Engineer: The target is mycothiol acetyltransferase from Halomonas.

Target sequence: MIERVPVTVRWASLDDAAGIARVHVRAWRVAYRDILLWDYLESLSVTQQKRLWQDRLMHGETRVVVAEGDGRVVGFCAWGPCRDTDTVPHQIEIYTLYLDPAYWSCGVGRHLWQHALTEIRQDSPSHISLWVLTANERALRFYRAAGFACDPGSQTSFELGGVTLGEVRLVGTPEELWRGSFPA

Starting minibinder sequence: MSEEMRRFLRLLRKANRERGGKPITAEEAIRAAEEVVEYLREEDPSFEEMEDEEFADFLLQVLLIQYPGYSMRFIAEVYEKVLERYRELR

Structure prediction before any mutation:
Amino acid sequence: MIERVPVTVRWASLDDAAGIARVHVRAWRVAYRDILLWDYLESLSVTQQKRLWQDRLMHGETRVVVAEGDGRVVGFCAWGPCRDTDTVPHQIEIYTLYLDPAYWSCGVGRHLWQHALTEIRQDSPSHISLWVLTANERALRFYRAAGFACDPGSQTSFELGGVTLGEVRLVGTPEELWRGSFPA
Amino acid sequence: MSEEMRRFLRLLRKANRERGGKPITAEEAIRAAEEVVEYLREEDPSFEEMEDEEFADFLLQVLLIQYPGYSMRFIAEVYEKVLERYRELR
């Protein structure tokens, strides 16, 4: 087991909204800059995202854990009820898993995910799923290493803001993800 | 962020709250956003006078801000249908 950067992972509180928002905007801008038009990425506002995260943490069924290093939020994972129309009851969707770009490739993502999975398993979901842009190679590699499998036939292509995008759904059971997650 | 965008976002958050909170399906998000478009078309000259291309860019920014944990396919579906509705109301 490799631990390269000391972080702790814990449940988010309302006070974490600003840190989550900062990581979200920074990670989104870096992760998607070769995929989405720059004008849309620049429209994101840390202040507006803070307000939305405050509302989510206060009023929603969204569960959030944060990774904290040096007294700062450096990553977060949010999940909740699956939003796909072809789902069964008690399916969990990973809505976001983002790290501050400075913390990529140093074991923090694995630590954050493993902690989130531990908490998700307490809810005994039937399946866990998420959607990934097919152009997002880093995310695809990460989730496959975590034990997710591509849901064949889920891949779709669409237009957004003058750009053609593709997405695919990744799926795993709690047991598959637990046993397959970053094997030692 | 423009005053129009702040107003749209406030109304959209209100519409979502009145519908039970965070939308589960694209259809729910479409209905909430259509409600806001219909209201503003009647009540706000700034929205009535937006060119289609201007509204399309505005709408995409609003959806990206409002639904950050949703897939891009979800965003695209909502975008397409709400833009269609906007054009119908001209």

Analyst: The structures and binding effects discussed here are all inferred by computation, not observed in experiments.

Engineer: Does the binder replacement R73H leave predicted affinity intact?

Analyst: No, predicted affinity actually increases, and greatly. The starting binder has no reliable placement on the target. Now H73, in binder helix 5, rests against target W131, T156 and F158 and hydrogen-bonds to target E167 through both backbone and side chain. A compact polar ring probably fits among these aromatics better than a long arginine. This variant becomes the parent sequence.

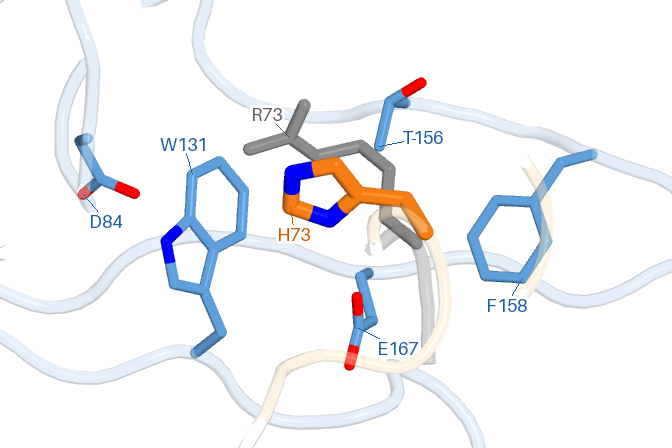
R73H with target D84, W131, T156, F158 and E167, showing the old side chain in gray, the new in orange and target residues in blue. Here and below, any dashes link polar atoms that lie close in one sampled model; the description keeps to bonds found in a majority of the models.

Engineer: Is P68G expected to enhance or reduce affinity?

Analyst: It is expected to enhance it. The binder's loop proline lies against target H24, L52 and R56, whereas glycine only grazes target H24, W28 and Y98. Elsewhere, binder R17 gains a salt bridge to target D55, and binder I65 reaches target L44. Binder K22 loses a hydrogen bond to target T62 but escapes the like charge of target R56. A more flexible loop may let the surrounding interface settle. P68G joins the parent sequence.

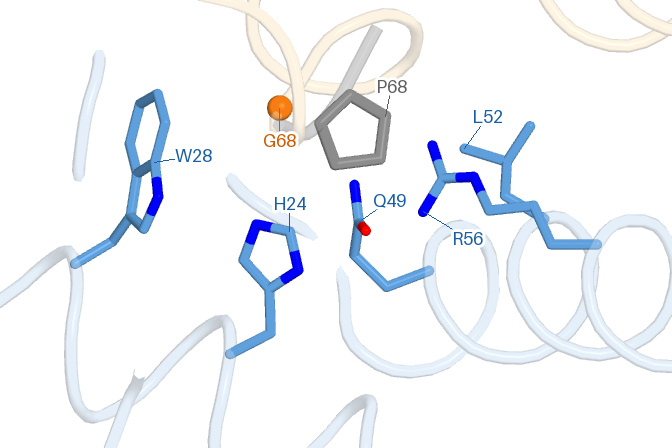
P68G with target H24, W28, Q49, L52 and R56.

Engineer: For the Q66I variant, which way does predicted binding move?

Analyst: Sharply downward. This helix 4 position keeps its backbone hydrogen bond to target R56, and isoleucine adds contact with target L52. However, binder M72 loses target Y32, and binder H73 loses target T156. The branched side chain may disturb how the next helix sits.

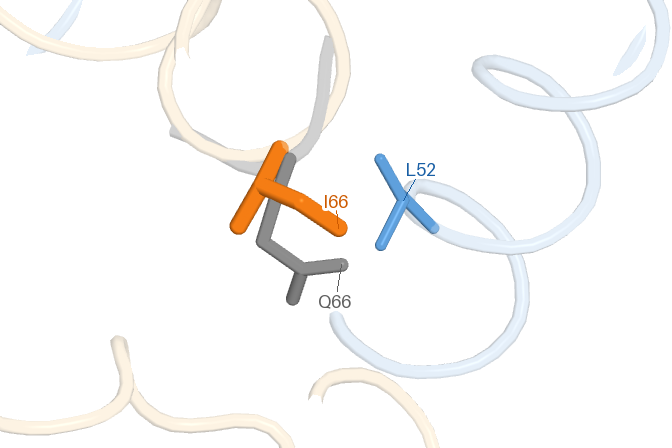
Q66I beside target L52.

Engineer: Does Y70F give better predicted affinity than the parent sequence has?

Analyst: No, about equal. Either ring in this binder loop leans on target R83, which suggests that the hydroxyl adds little. The parent sequence keeps Y70.

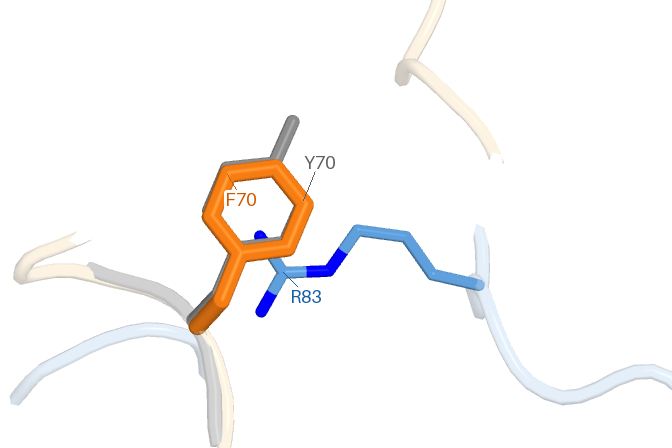
Y70F beside target R83.

Engineer: Does D57N leave modelled affinity intact?

Analyst: Yes, it is intact. Aspartate and asparagine both hydrogen-bond from binder helix 4 to target Y40, so the negative charge seems dispensable. The replacement is not carried forward.

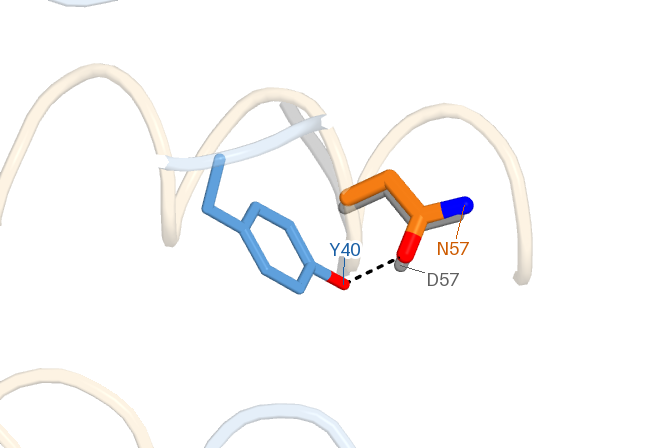
D57N beside target Y40.

Engineer: Is L60F expected to be affinity-enhancing or affinity-reducing?

Analyst: Strongly reducing, by prediction. Like leucine, phenylalanine in helix 4 touches target Y40 and L160. Yet binder R17 loses its salt bridge to target D55, and binder P23 and M72 part from target R83 and Y32, respectively. The rigid ring may wedge the surfaces apart.

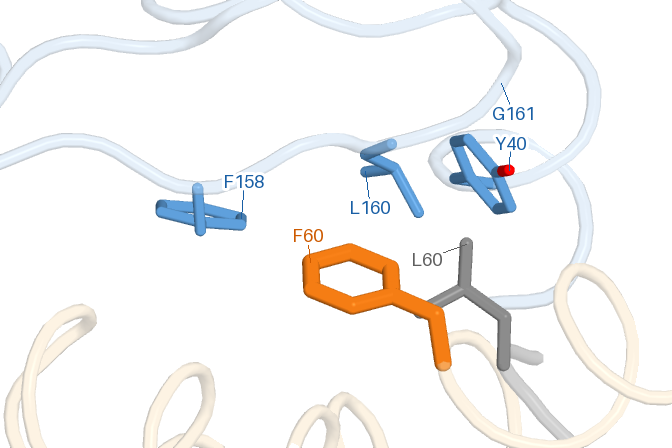
L60F with target Y40, F158, L160 and G161.

Engineer: In which direction, if any, does R13K shift computed binding?

Analyst: Downward, by a wide margin. R13, in binder helix 1, hydrogen-bonds to target Q48 and lies along target R51 and L52, despite the like charge of R51. Lysine makes no lasting contact, and the links from binder R17, I65 and Q66 to target D55, L44 and R56 also disappear. Arginine's reach and flat hydrogen-bonding tip appear to supply something that charge alone cannot.

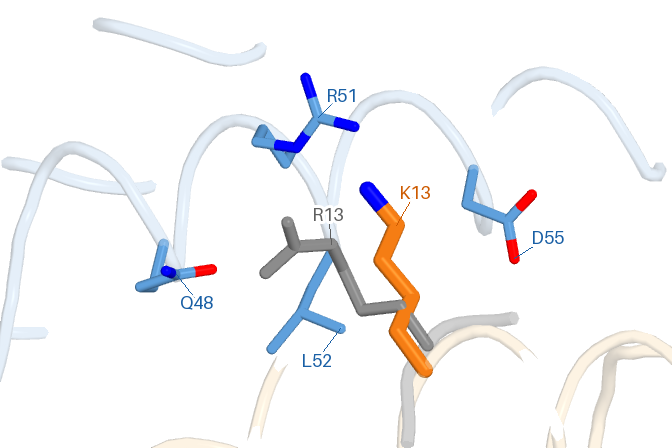
R13K with target Q48, R51, L52 and D55.

Engineer: Does Q66T improve on the predicted affinity of the parent sequence?

Analyst: No, it is much poorer. The backbone hydrogen bond to target R56 survives, while binder P23 loses touch with target R83, which hardly explains so large a drop. Threonine and isoleucine both branch at the beta carbon, a shape that may suit this helix less well than glutamine's.

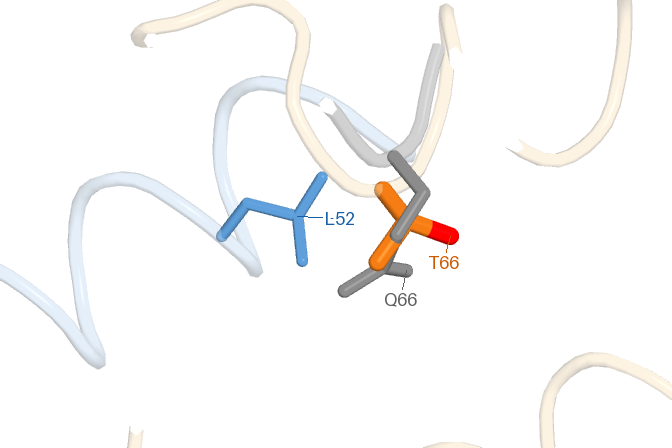
Q66T beside target L52.

Engineer: Does K22Y/I75T preserve predicted affinity?

Analyst: No, it drops steeply. In the parent sequence, loop residue K22 touches target E61, and I75 in helix 5 meets target L160. The variant cannot be placed with confidence, so its contacts are unknown. Losing a positive charge near glutamate or a hydrophobic partner for leucine could each hurt, but their effects cannot be separated here.

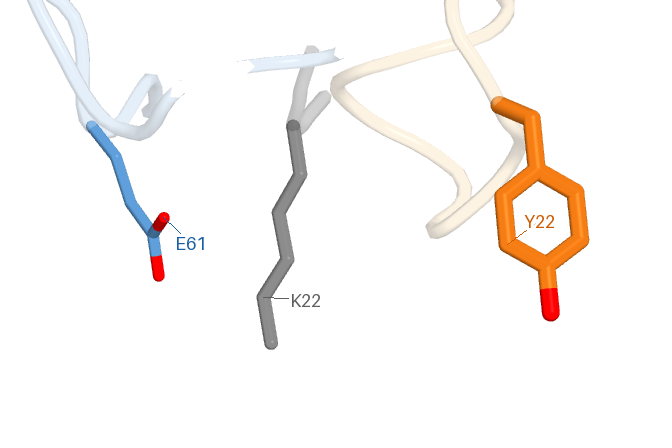
K22Y near target E61, with the variant laid onto the pose of the parent sequence.

Engineer: Should we expect R13D/L64G to enhance or reduce affinity?

Analyst: Expect a large reduction. Aspartate gives up arginine's contacts and only brushes target H59. Binder L64, in helix 4, sits against target W28 and Y40, whereas glycine holds no steady contact. The binder shifts, and its L9, R17 and D57 lose their interactions with target Q48, D55 and Y40. Either replacement could be responsible.

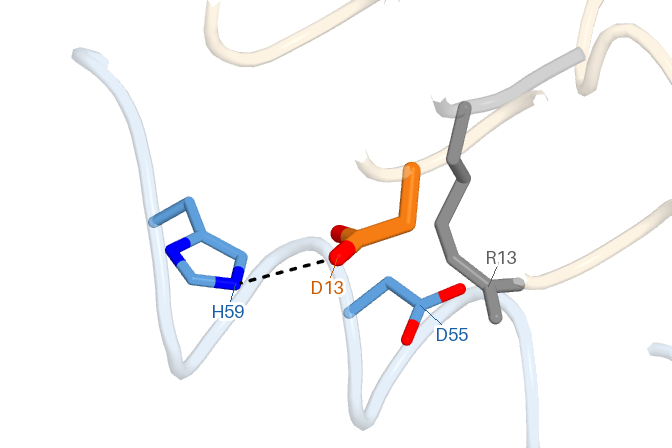
R13D with target D55 and H59, the earlier binder laid onto the new pose.

Engineer: For G69D/Y70F, what is the direction of any predicted change in binding?

Analyst: Downward: it deteriorates greatly. Binder G69 makes a backbone hydrogen bond to target R83. Aspartate exchanges this for a salt bridge to target R56 and contact with target L52 and W53, while binder F70 touches target R56 as well as R83. Since Y70F alone is neutral, G69D is the likelier cause, perhaps because the loop needs a conformation that glycine adopts easily.

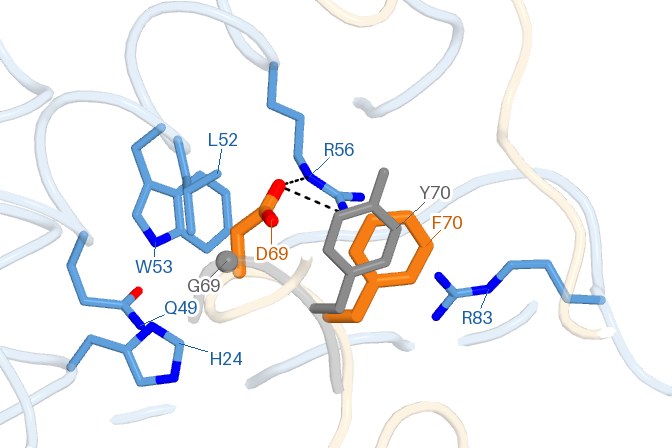
G69D/Y70F with target H24, Q49, L52, W53, R56 and R83, the earlier binder laid onto the new pose.

Engineer: Does L64R/G68D give better computed affinity than the parent sequence?

Analyst: No, poorer. Arginine hydrogen-bonds to target Y40 and S43 but lacks leucine's contact with target W28. Where glycine scarcely touches the target, aspartate forms a hydrogen bond to its Q49 and a salt bridge to its R56. Meanwhile, binder L9 and R13 lose their hold on target Q48. The new polar bonds may not repay the lost contacts and the cost of shedding water, though neither replacement can be singled out.

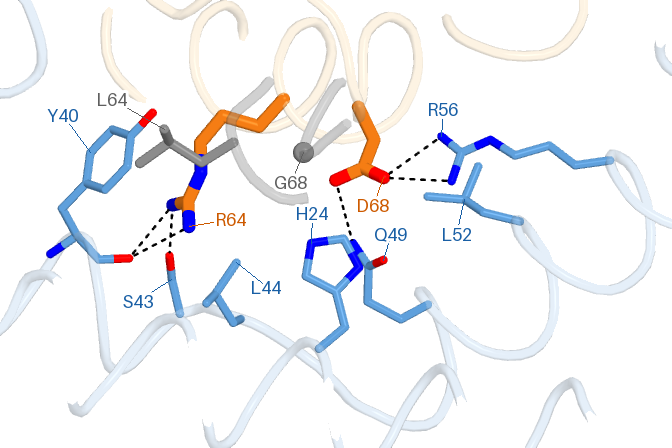
L64R/G68D with target H24, Y40, S43, L44, Q49, L52 and R56.

Engineer: Is affinity predicted to remain intact with K22H?

Analyst: Yes, it is essentially unchanged. This loop residue switches from target E61 to target R56. Binder G68 gains a backbone hydrogen bond to that same arginine, while binder I75 loses target L160, so the changes may cancel. K22 stays.

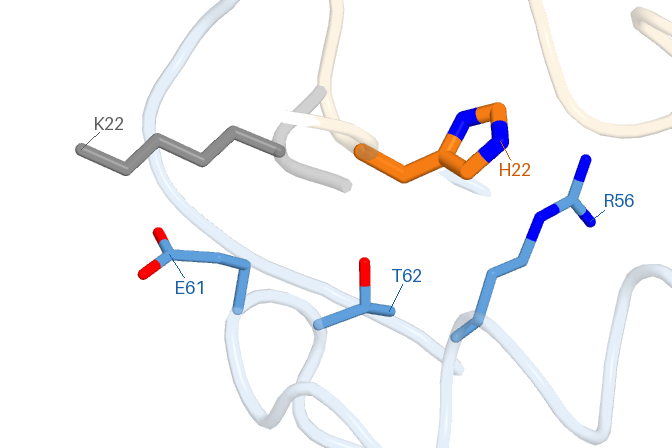
K22H with target R56, E61 and T62.

Engineer: Is S71P/M72F expected to raise or lower affinity?

Analyst: It is expected to raise it. Proline, just before helix 5, keeps serine's contact with target W131. Phenylalanine retains methionine's contacts with target W28, Y32, L133 and F158 and the backbone hydrogen bond to target E167, and it also reaches target L36. Binder R17 additionally settles against target D55. The ring may fill this hydrophobic pocket better and proline may stiffen the loop, but the credit belongs to the pair. Both enter the parent sequence.

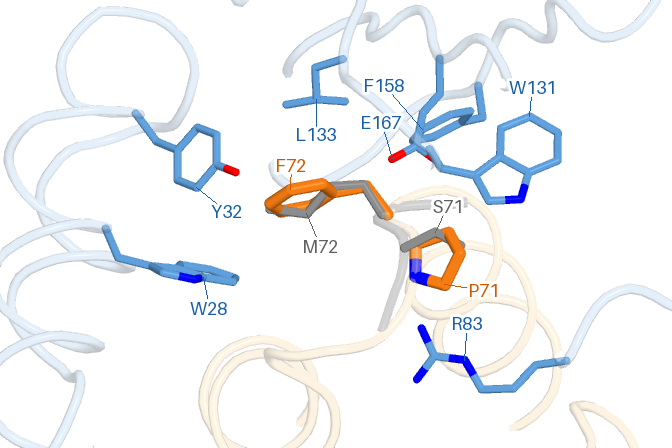
S71P/M72F with target W28, Y32, R83, W131, L133, F158 and E167.

Engineer: Which way does modelled binding go for L60M?

Analyst: There is no clear change. Methionine keeps leucine's contacts with target Y40 and L160 and adds target G161, while binder F72 gains packing against target L160 and E167. A flexible chain seems to fit at position 60 where a rigid ring does not. L60 is retained.

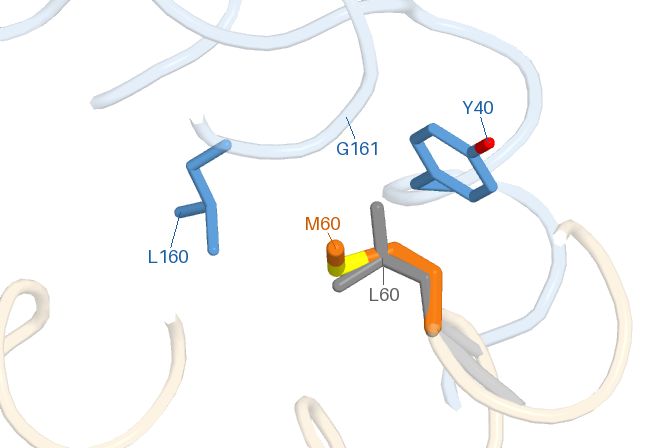
L60M with target Y40, L160 and G161.

Engineer: Does G21D have better predicted affinity than the parent sequence?

Analyst: No, about the same. The binder's loop glycine skims target H59, G60 and E61, while aspartate touches and hydrogen-bonds to that histidine. Competition from water may leave such a bond worth little. G21 stays.

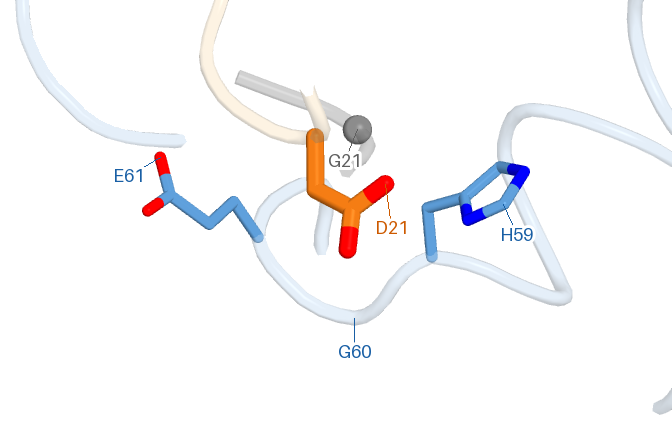
G21D with target H59, G60 and E61.

Engineer: Which variant ranks highest overall?

Analyst: The one carrying P68G/S71P/M72F/R73H. It is predicted to bind far better than the starting sequence, with a confidently modelled interface.

Its sequence: MSEEMRRFLRLLRKANRERGGKPITAEEAIRAAEEVVEYLREEDPSFEEMEDEEFADFLLQVLLIQYGGYPFHFIAEVYEKVLERYRELR

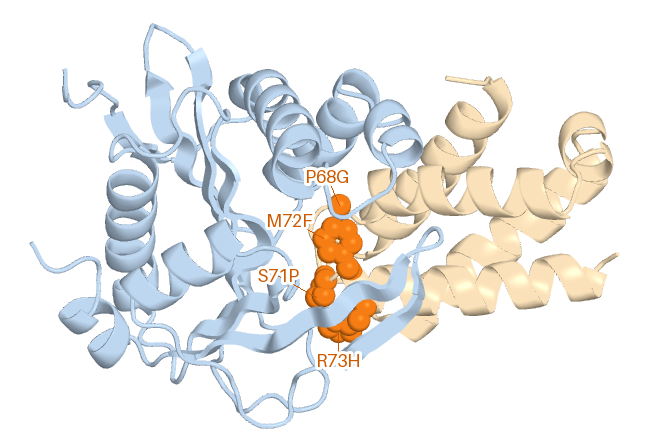
The whole final complex, with the target pale blue, the binder pale orange and side chains that differ from the start as orange spheres.

Engineer: What does this target want from a binder?

Analyst: The predictions favor histidine at binder position 73, against target W131 and F158 and bonded to target E167. They favor proline and phenylalanine together at 71 and 72, with the ring in the pocket around target W28, Y32 and L36. The preceding binder loop does best with glycines at 68 and 69, and accepts tyrosine or phenylalanine at 70 against target R83.

Along binder helix 4, they favor leucine or methionine at 60, leucine at 64 and glutamine at 66, while either aspartate or asparagine at 57 can bond to target Y40. In helix 1, they favor arginine at 13 facing target Q48, with binder R17 paired to target D55.

They argue against lysine at binder position 13, phenylalanine at 60, beta-branched residues at 66 and probably aspartate at 69. Extra polar contacts alone are a poor guide, since several variants gain them, lose contacts elsewhere and are predicted to bind no better.